Scientist: The target's only tryptophan sits on a strand in the binding site, between an isoleucine and a valine. The target is a bacterial DUF1653 domain-containing protein, and the design is a 70-residue minibinder.

The target sequence is: MNETLPCFSALAQTIAVGNVYVHYNKGLRYKILGIARHSESLEELVVYQALYGENAIWVRPLGMFLENVVIDGHSRPRFKLDS

The starting binder is: MKKDYKEIRQIDADNKSKHYLRFIPKRNVYELILVEGDMEAAMVVPRENVEIISDDIIKVFGLLFRKLKQ

Structure prediction before any mutation:
Amino acid sequence: MNETLPCFSALAQTIAVGNVYVHYNKGLRYKILGIARHSESLEELVVYQALYGENAIWVRPLGMFLENVVIDGHSRPRFKLDS
Amino acid sequence: MKKDYKEIRQIDADNKSKHYLRFIPKRNVYELILVEGDMEAAMVVPRENVEIISDDIIKVFGLLFRKLKQ
Repeated sequence: MNETLPCFSALAQTIAVGNVYVHYNKGLRYKILGIARHSESLEELVVYQALYGENAIWVRPLGMFLENVVIDGHSRPRFKLDS
Repeated sequence: MKKDYKEIRQIDADNKSKHYLRFIPKRNVYELILVEGDMEAAMVVPRENVEIISDDIIKVFGLLFRKLKQ
């Protein structure tokens, strides 16, 4: 089965839309609402919603969403798919 | 004619981005518009995530949005 989003890049396809990701700090959980596109640059953005507090909606460039962070000299994903 | 909606609780939010909802009559869909500084992006809201509450209020992704006056 192909989960490819029409007109979105292969990298954007790695985002499990509709699923929960865990942020590296404090383990806070977010649900991916979808992929958006910047109106001028066409940059792909991840739209996600906090599953805590006021359920705020956040947006972040795809590359930054997928980047690793360095914690105590060790590289980890900023967001990790919750199994 | 487009209609815009603002999240009720976001008015004084210390969120890093602003967002609002826009109804697109020609396509009969709602879009979530995300604004941060000079960035503006749009995402079509799936129908199953839209709940009409009243003439002025809709619920999207569990959040309440109030229609903005023209």

How should I read the comparisons?

Colleague: The structures are computed predictions, and each effect is calculated from the modelled interface, so nothing here is measured. Each candidate is built on the current lead, the best design so far, and compared with it.

Scientist: What does A42V do, in the binder's fourth strand?

Colleague: Its predicted effect is large and positive. The alanine only grazes target A36 and R37, whereas the valine makes a backbone-to-backbone hydrogen bond with R37. Nearby, binder E40 gains a hydrogen bond and packing with target S39. Valine branches close to the backbone and favors an extended chain, so it may help this strand pair with the target's. This candidate becomes the current lead.

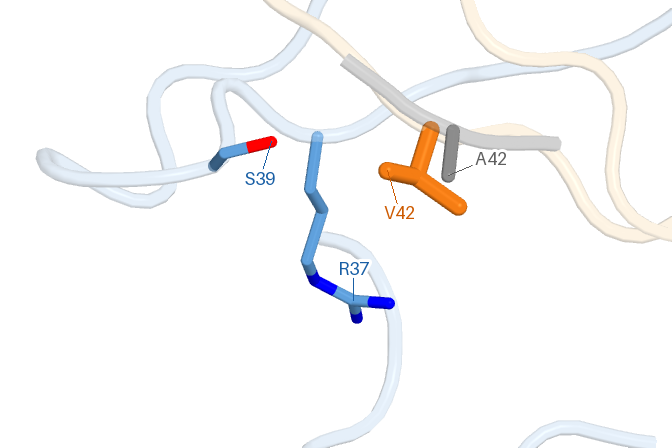
Binder substitution A42V, with the old side chain in gray, the new one in orange, and target R37 and S39 in blue. Only one of the repeated predictions is pictured each time, with dashes for its possible hydrogen bonds; the description keeps to bonds found in a majority of the models.

Scientist: And R9H/D14K, both in loop positions of the binder?

Colleague: Together they have a strongly positive predicted effect. Binder R9 lies against target E54, forming a salt bridge and a hydrogen bond to its backbone, while H9 has no lasting contact. D14 has none either, and K14 just brushes target W58. Binder E40 also stops packing against target S39.

These contacts don't explain the gain, and neither substitution can be credited alone. Both are carried forward with A42V in the current lead.

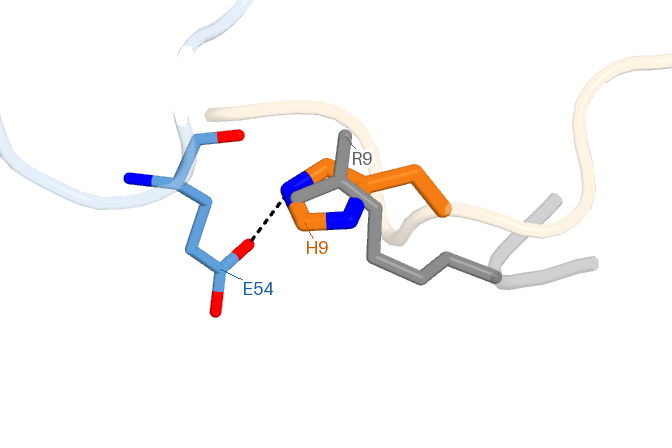
Binder substitution R9H, shown with target E54.

Scientist: What about F61Y/L63Q, in a binder loop and the seventh strand?

Colleague: The predicted effect is negative, by a wide margin. In the current lead, binder F61 rests on target L33 and hydrogen bonds through its backbone to target Q49, while binder L63 lies against target I57. The candidate cannot be placed reliably, so its contacts are unknown. Both substitutions bring polar groups to hydrophobic contacts, which may be costly, but their shares can't be separated.

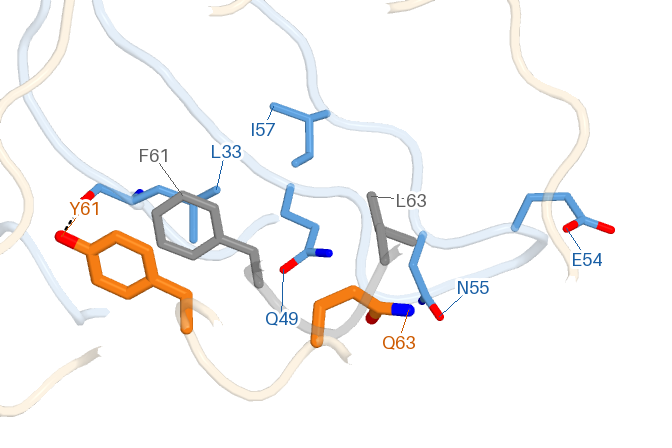
Binder substitutions F61Y/L63Q, with target L33, Q49, E54, N55 and I57.

Scientist: How does H19L fare, in the binder's second strand?

Colleague: It has a negative predicted effect. Binder H19 both packs against target I57 and hydrogen bonds to its backbone. Leucine has no polar side-chain atom for that bond and hardly reaches I57. Elsewhere, binder Q10 gains a hydrogen bond to the backbone of target N55, and binder A13 and E40 settle against target E54 and S39 respectively, but binder F61 loses its bond to target Q49. The gains apparently don't cover the losses.

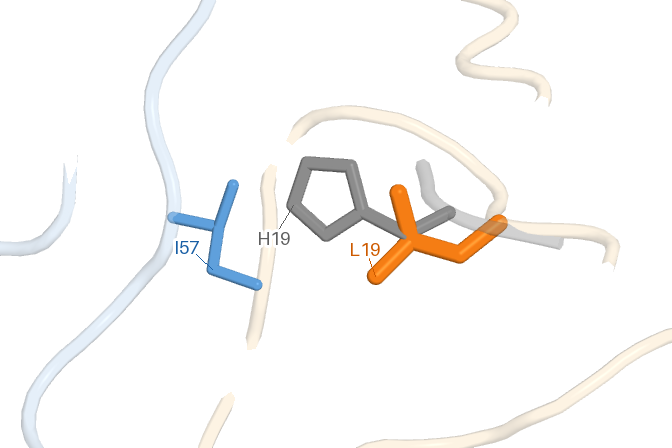
Binder substitution H19L beside target I57.

Scientist: And H19Y at the same position?

Colleague: Here the predicted effect is strongly negative. Tyrosine still lies against target I57, but the hydrogen bond goes. Binder K14, M39 and E40 gain packing with target E54, P61 and S39 respectively. Meanwhile binder L34 leaves target V47, and binder E40 and F61 lose backbone bonds to target S39 and Q49. Taken with leucine, this suggests that packing alone is insufficient, and that histidine's compact ring puts a nitrogen where the target's backbone can use it.

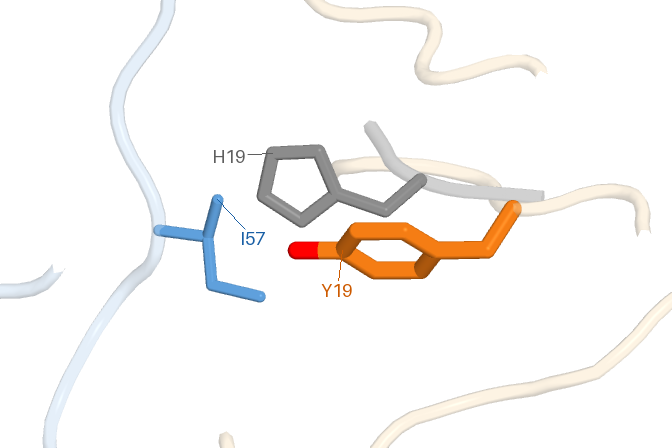
Binder substitution H19Y beside target I57.

Scientist: Back in the binder's fourth strand, what happens with A41S?

Colleague: A large negative effect is predicted. Binder A41 sits lightly against target A36, R37, H38, S39 and L45. Serine keeps those glancing contacts and adds target V59, which binder E36 now also packs against. The contacts offer no clear cause. One possibility is that the hydroxyl is partly shielded from water without finding a hydrogen-bond partner.

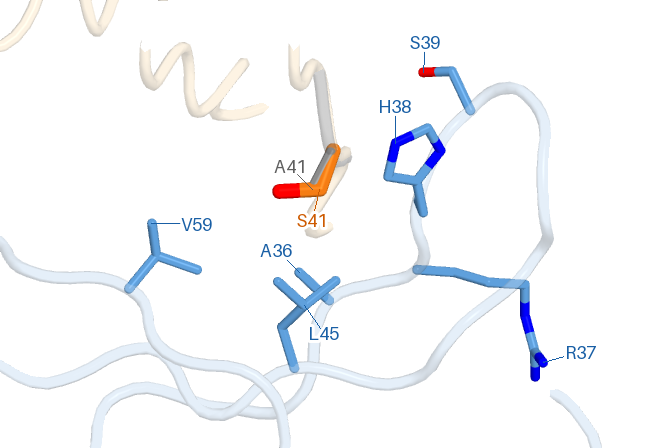
Binder substitution A41S among target A36, R37, H38, S39, L45 and V59.

Scientist: What does the binder loop substitution F61M do?

Colleague: Its predicted effect is strongly negative. Methionine still meets target L33, but the backbone hydrogen bond to target Q49 disappears. Binder H19 also loses its bond to target I57, and binder M39 comes away from target L45. Being hydrophobic seems insufficient here. The rigid phenyl ring may hold the loop in a way that a flexible chain cannot.

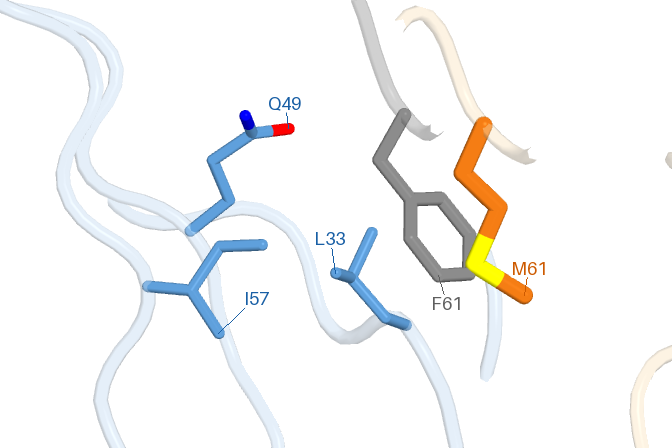
Binder substitution F61M, with target L33, Q49 and I57.

Scientist: And N15S, in another binder loop?

Colleague: That gives a large negative predicted effect. In the current lead, binder N15 hydrogen bonds to the backbone of target I57 and leans on the tryptophan, W58. Serine makes no stable contact, probably because it is too short. Binder H19 loses its own bond to I57 as well, although binder E40 gains packing with target S39. I infer that N15 and H19 work together along this stretch of target backbone.

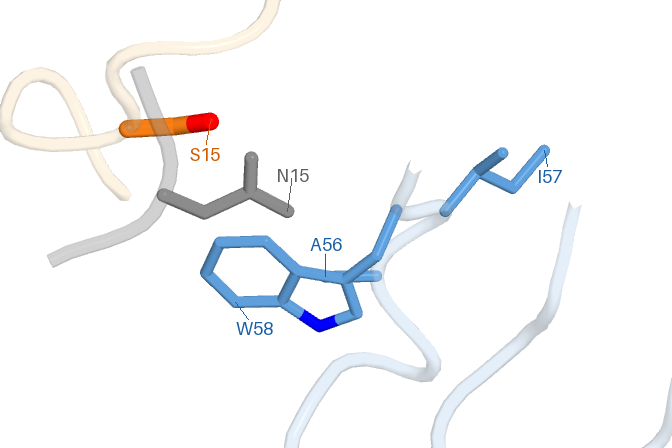
Binder substitution N15S, with target A56, I57 and W58.

Scientist: What about changing neighbors in the binder's fourth strand, E40Q/A41L?

Colleague: For this pair the predicted effect is very negative. Binder E40 is hydrogen bonded to target S39 through both backbone and side chain, and binder A41 sits close to the target's strand. The candidate has no dependable modelled position. Leucine might crowd the space that alanine occupies, but this pair alone can't tell us which substitution matters.

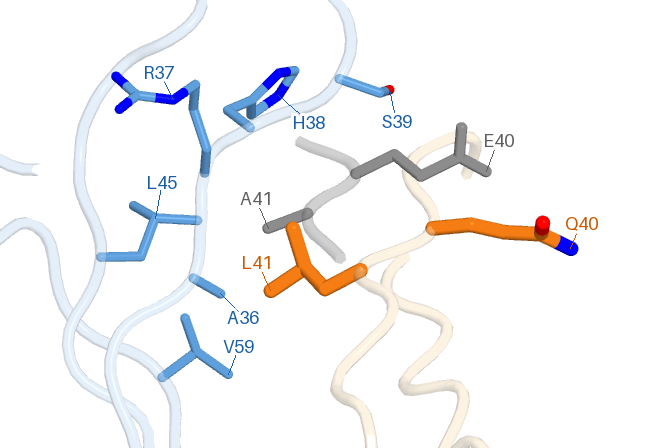
Binder substitutions E40Q/A41L among target A36, R37, H38, S39, L45 and V59.

Scientist: Further along that strand, how does M43V compare?

Colleague: The predicted effect is negative and large. Binder M43 stretches across target L33, G34, I35, A36 and V47, and valine retains only V47. Binder L34 gains contact with target I57, but binder H19 loses its bond to I57, and binder V42 its backbone pairing with target R37. Since glycine has no side chain, target G34 probably leaves a shallow space that methionine fills and valine cannot reach.

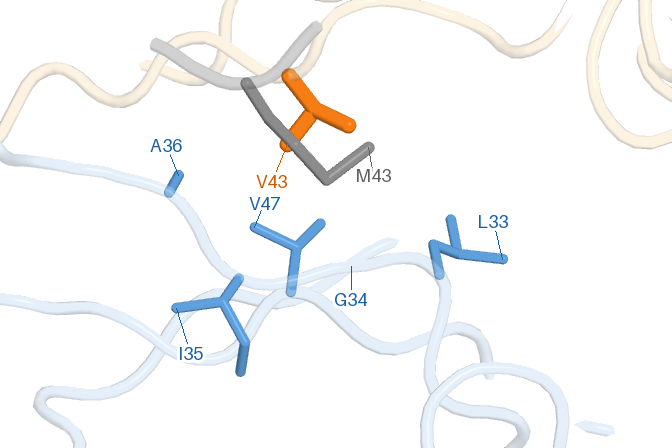
Binder substitution M43V, with target L33, G34, I35, A36 and V47.

Scientist: What happens with E40H/M43Y, in the same binder strand?

Colleague: A strongly negative effect is predicted. The substitutions replace both the glutamate that bonds to target S39 and the methionine that covers the patch around target G34. No trustworthy arrangement of the complex emerges, so there are no new contacts to compare. Either ring could fit poorly, or both could.

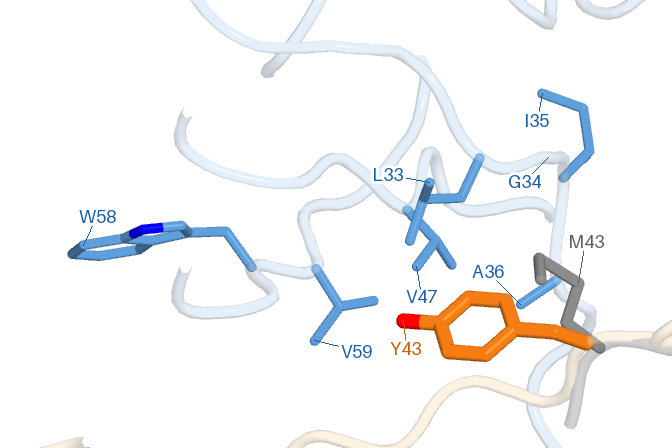
Binder substitution M43Y, with the candidate laid onto the earlier design's pose, beside target L33, G34, I35, A36, V47, W58 and V59.

Scientist: And binder E40N by itself?

Colleague: Its predicted effect is large and negative. Asparagine keeps the hydrogen bonds that the binder's backbone makes to target S39, but loses the one from the side chain. That suggests glutamate's reach, its charge, or both matter beyond the backbone pairing. The candidates containing glutamine or histidine here are consistent with that, though each carries another substitution.

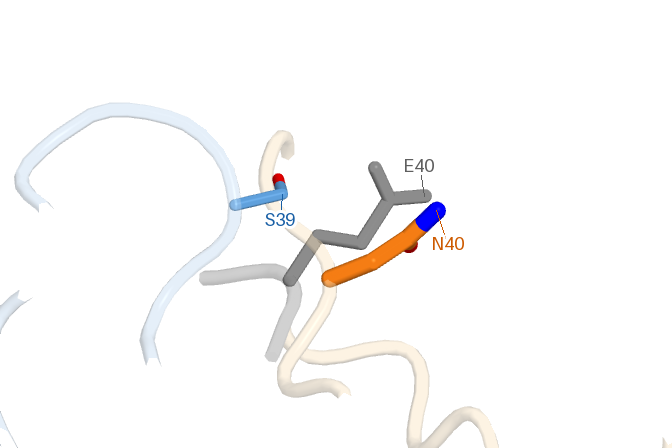
Binder substitution E40N beside target S39.

Scientist: What does A41I do at the next binder position?

Colleague: The predicted effect comes out strongly negative. Alanine's light contacts with target A36 through S39 and L45 give way to a complex too uncertain to interpret. A bulky branched side chain may hold the strands apart. With serine, and the leucine-containing pair, also faring poorly, this position appears to favor something both small and nonpolar.

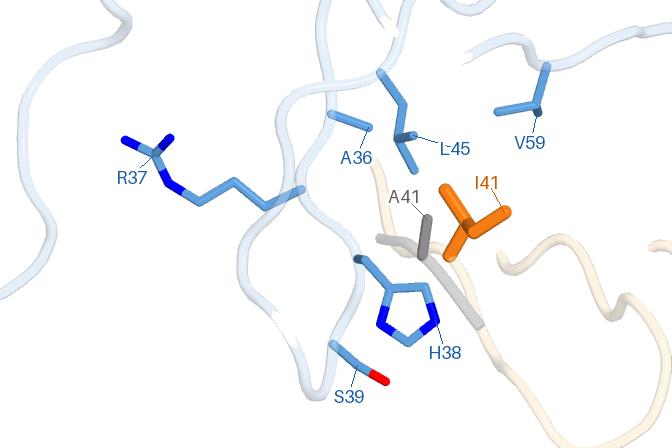
Binder substitution A41I among target A36, R37, H38, S39, L45 and V59.

Scientist: How about M43F in the binder?

Colleague: It has a large negative predicted effect. Phenylalanine covers the same target residues as methionine, L33 through A36 and V47, and binder E36 gains packing with target V59. The contacts therefore don't account for the result. Perhaps a flexible, unbranched chain follows this surface better than either a rigid ring or a short valine.

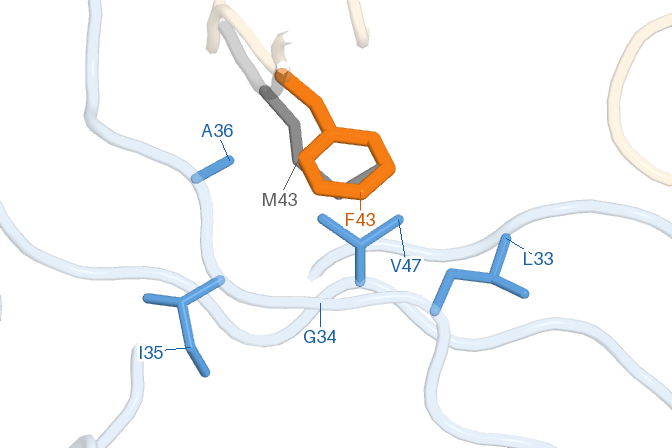
Binder substitution M43F, with target L33, G34, I35, A36 and V47.

Scientist: What about N15L/M43V, combining binder loop and strand positions?

Colleague: Their joint predicted effect is strongly negative. Leucine removes the amide that bonds to the backbone of target I57, and valine shortens the side chain spanning the patch around target G34. The binder's placement is now unreliable. M43V is already very unfavorable alone, so this says little about leucine's part.

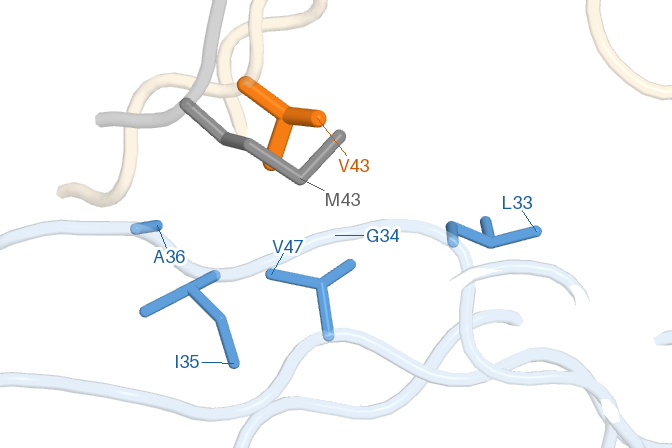
Binder substitution M43V from the N15L/M43V candidate, with target L33, G34, I35, A36 and V47.

Scientist: And N15L/V42Q, in the same loop and strand?

Colleague: The predicted effect is negative. Binder L15 keeps neither asparagine's bond to target I57 nor its contact with W58. Binder Q42 preserves the backbone pairing with target R37 and adds side-chain hydrogen bonds to the R37 backbone and to S39. Binder E40 gains packing with S39, while binder M39 loses target L45. The new bonds may fail to offset the loss at position 15, but glutamine's own effect isn't isolated.

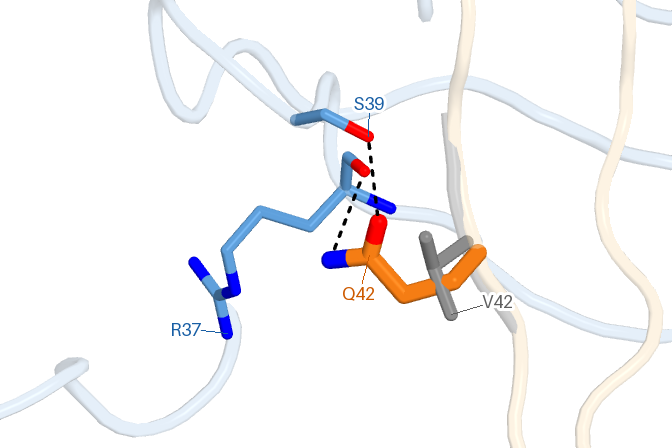
Binder substitution V42Q, with target R37 and S39.

Scientist: Which candidate is best overall?

Colleague: The one carrying R9H/D14K/A42V. Its predicted effect relative to the start is large and positive, and its interface is modelled with confidence.

Its sequence is: MKKDYKEIHQIDAKNKSKHYLRFIPKRNVYELILVEGDMEAVMVVPRENVEIISDDIIKVFGLLFRKLKQ

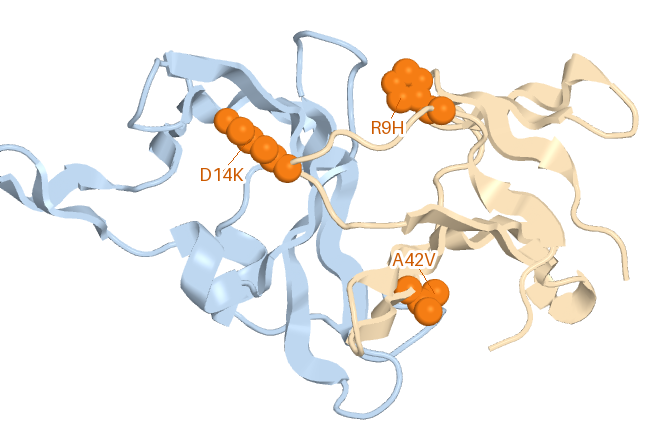
The whole final complex, with the target in pale blue, the binder in pale orange, and the R9H/D14K/A42V side chains as orange spheres.

Scientist: So what does this target want from a binder?

Colleague: The predictions favor a binder strand paired with the backbone of target R37 and S39. Along it, they prefer glutamate at 40 to bond with S39, a small nonpolar alanine at 41, strand-favoring valine at 42, and flexible methionine at 43 across target L33 through A36 and V47.

Beside the tryptophan, they favor binder N15 and H19, whose polar side chains bond to the backbone of target I57. Hydrophobic contacts complete the surface: binder F61 on target L33, binder L63 on target I57, binder L34 on target V47 and V59, and binder M39 on target L45 and V59. Binder E36 adds a salt bridge to target R60, though positions 34, 36 and 39 are never varied. Binder H9 and K14 are favored as a pair, for unclear reasons.

In the binder, the predictions argue against bulk or a hydroxyl at 41, a shorter amide at 40, valine or an aromatic ring at 43, methionine at 61, polar groups at 61 and 63 together, and replacements at 15 or 19 that give up the hydrogen bonds to the target's backbone.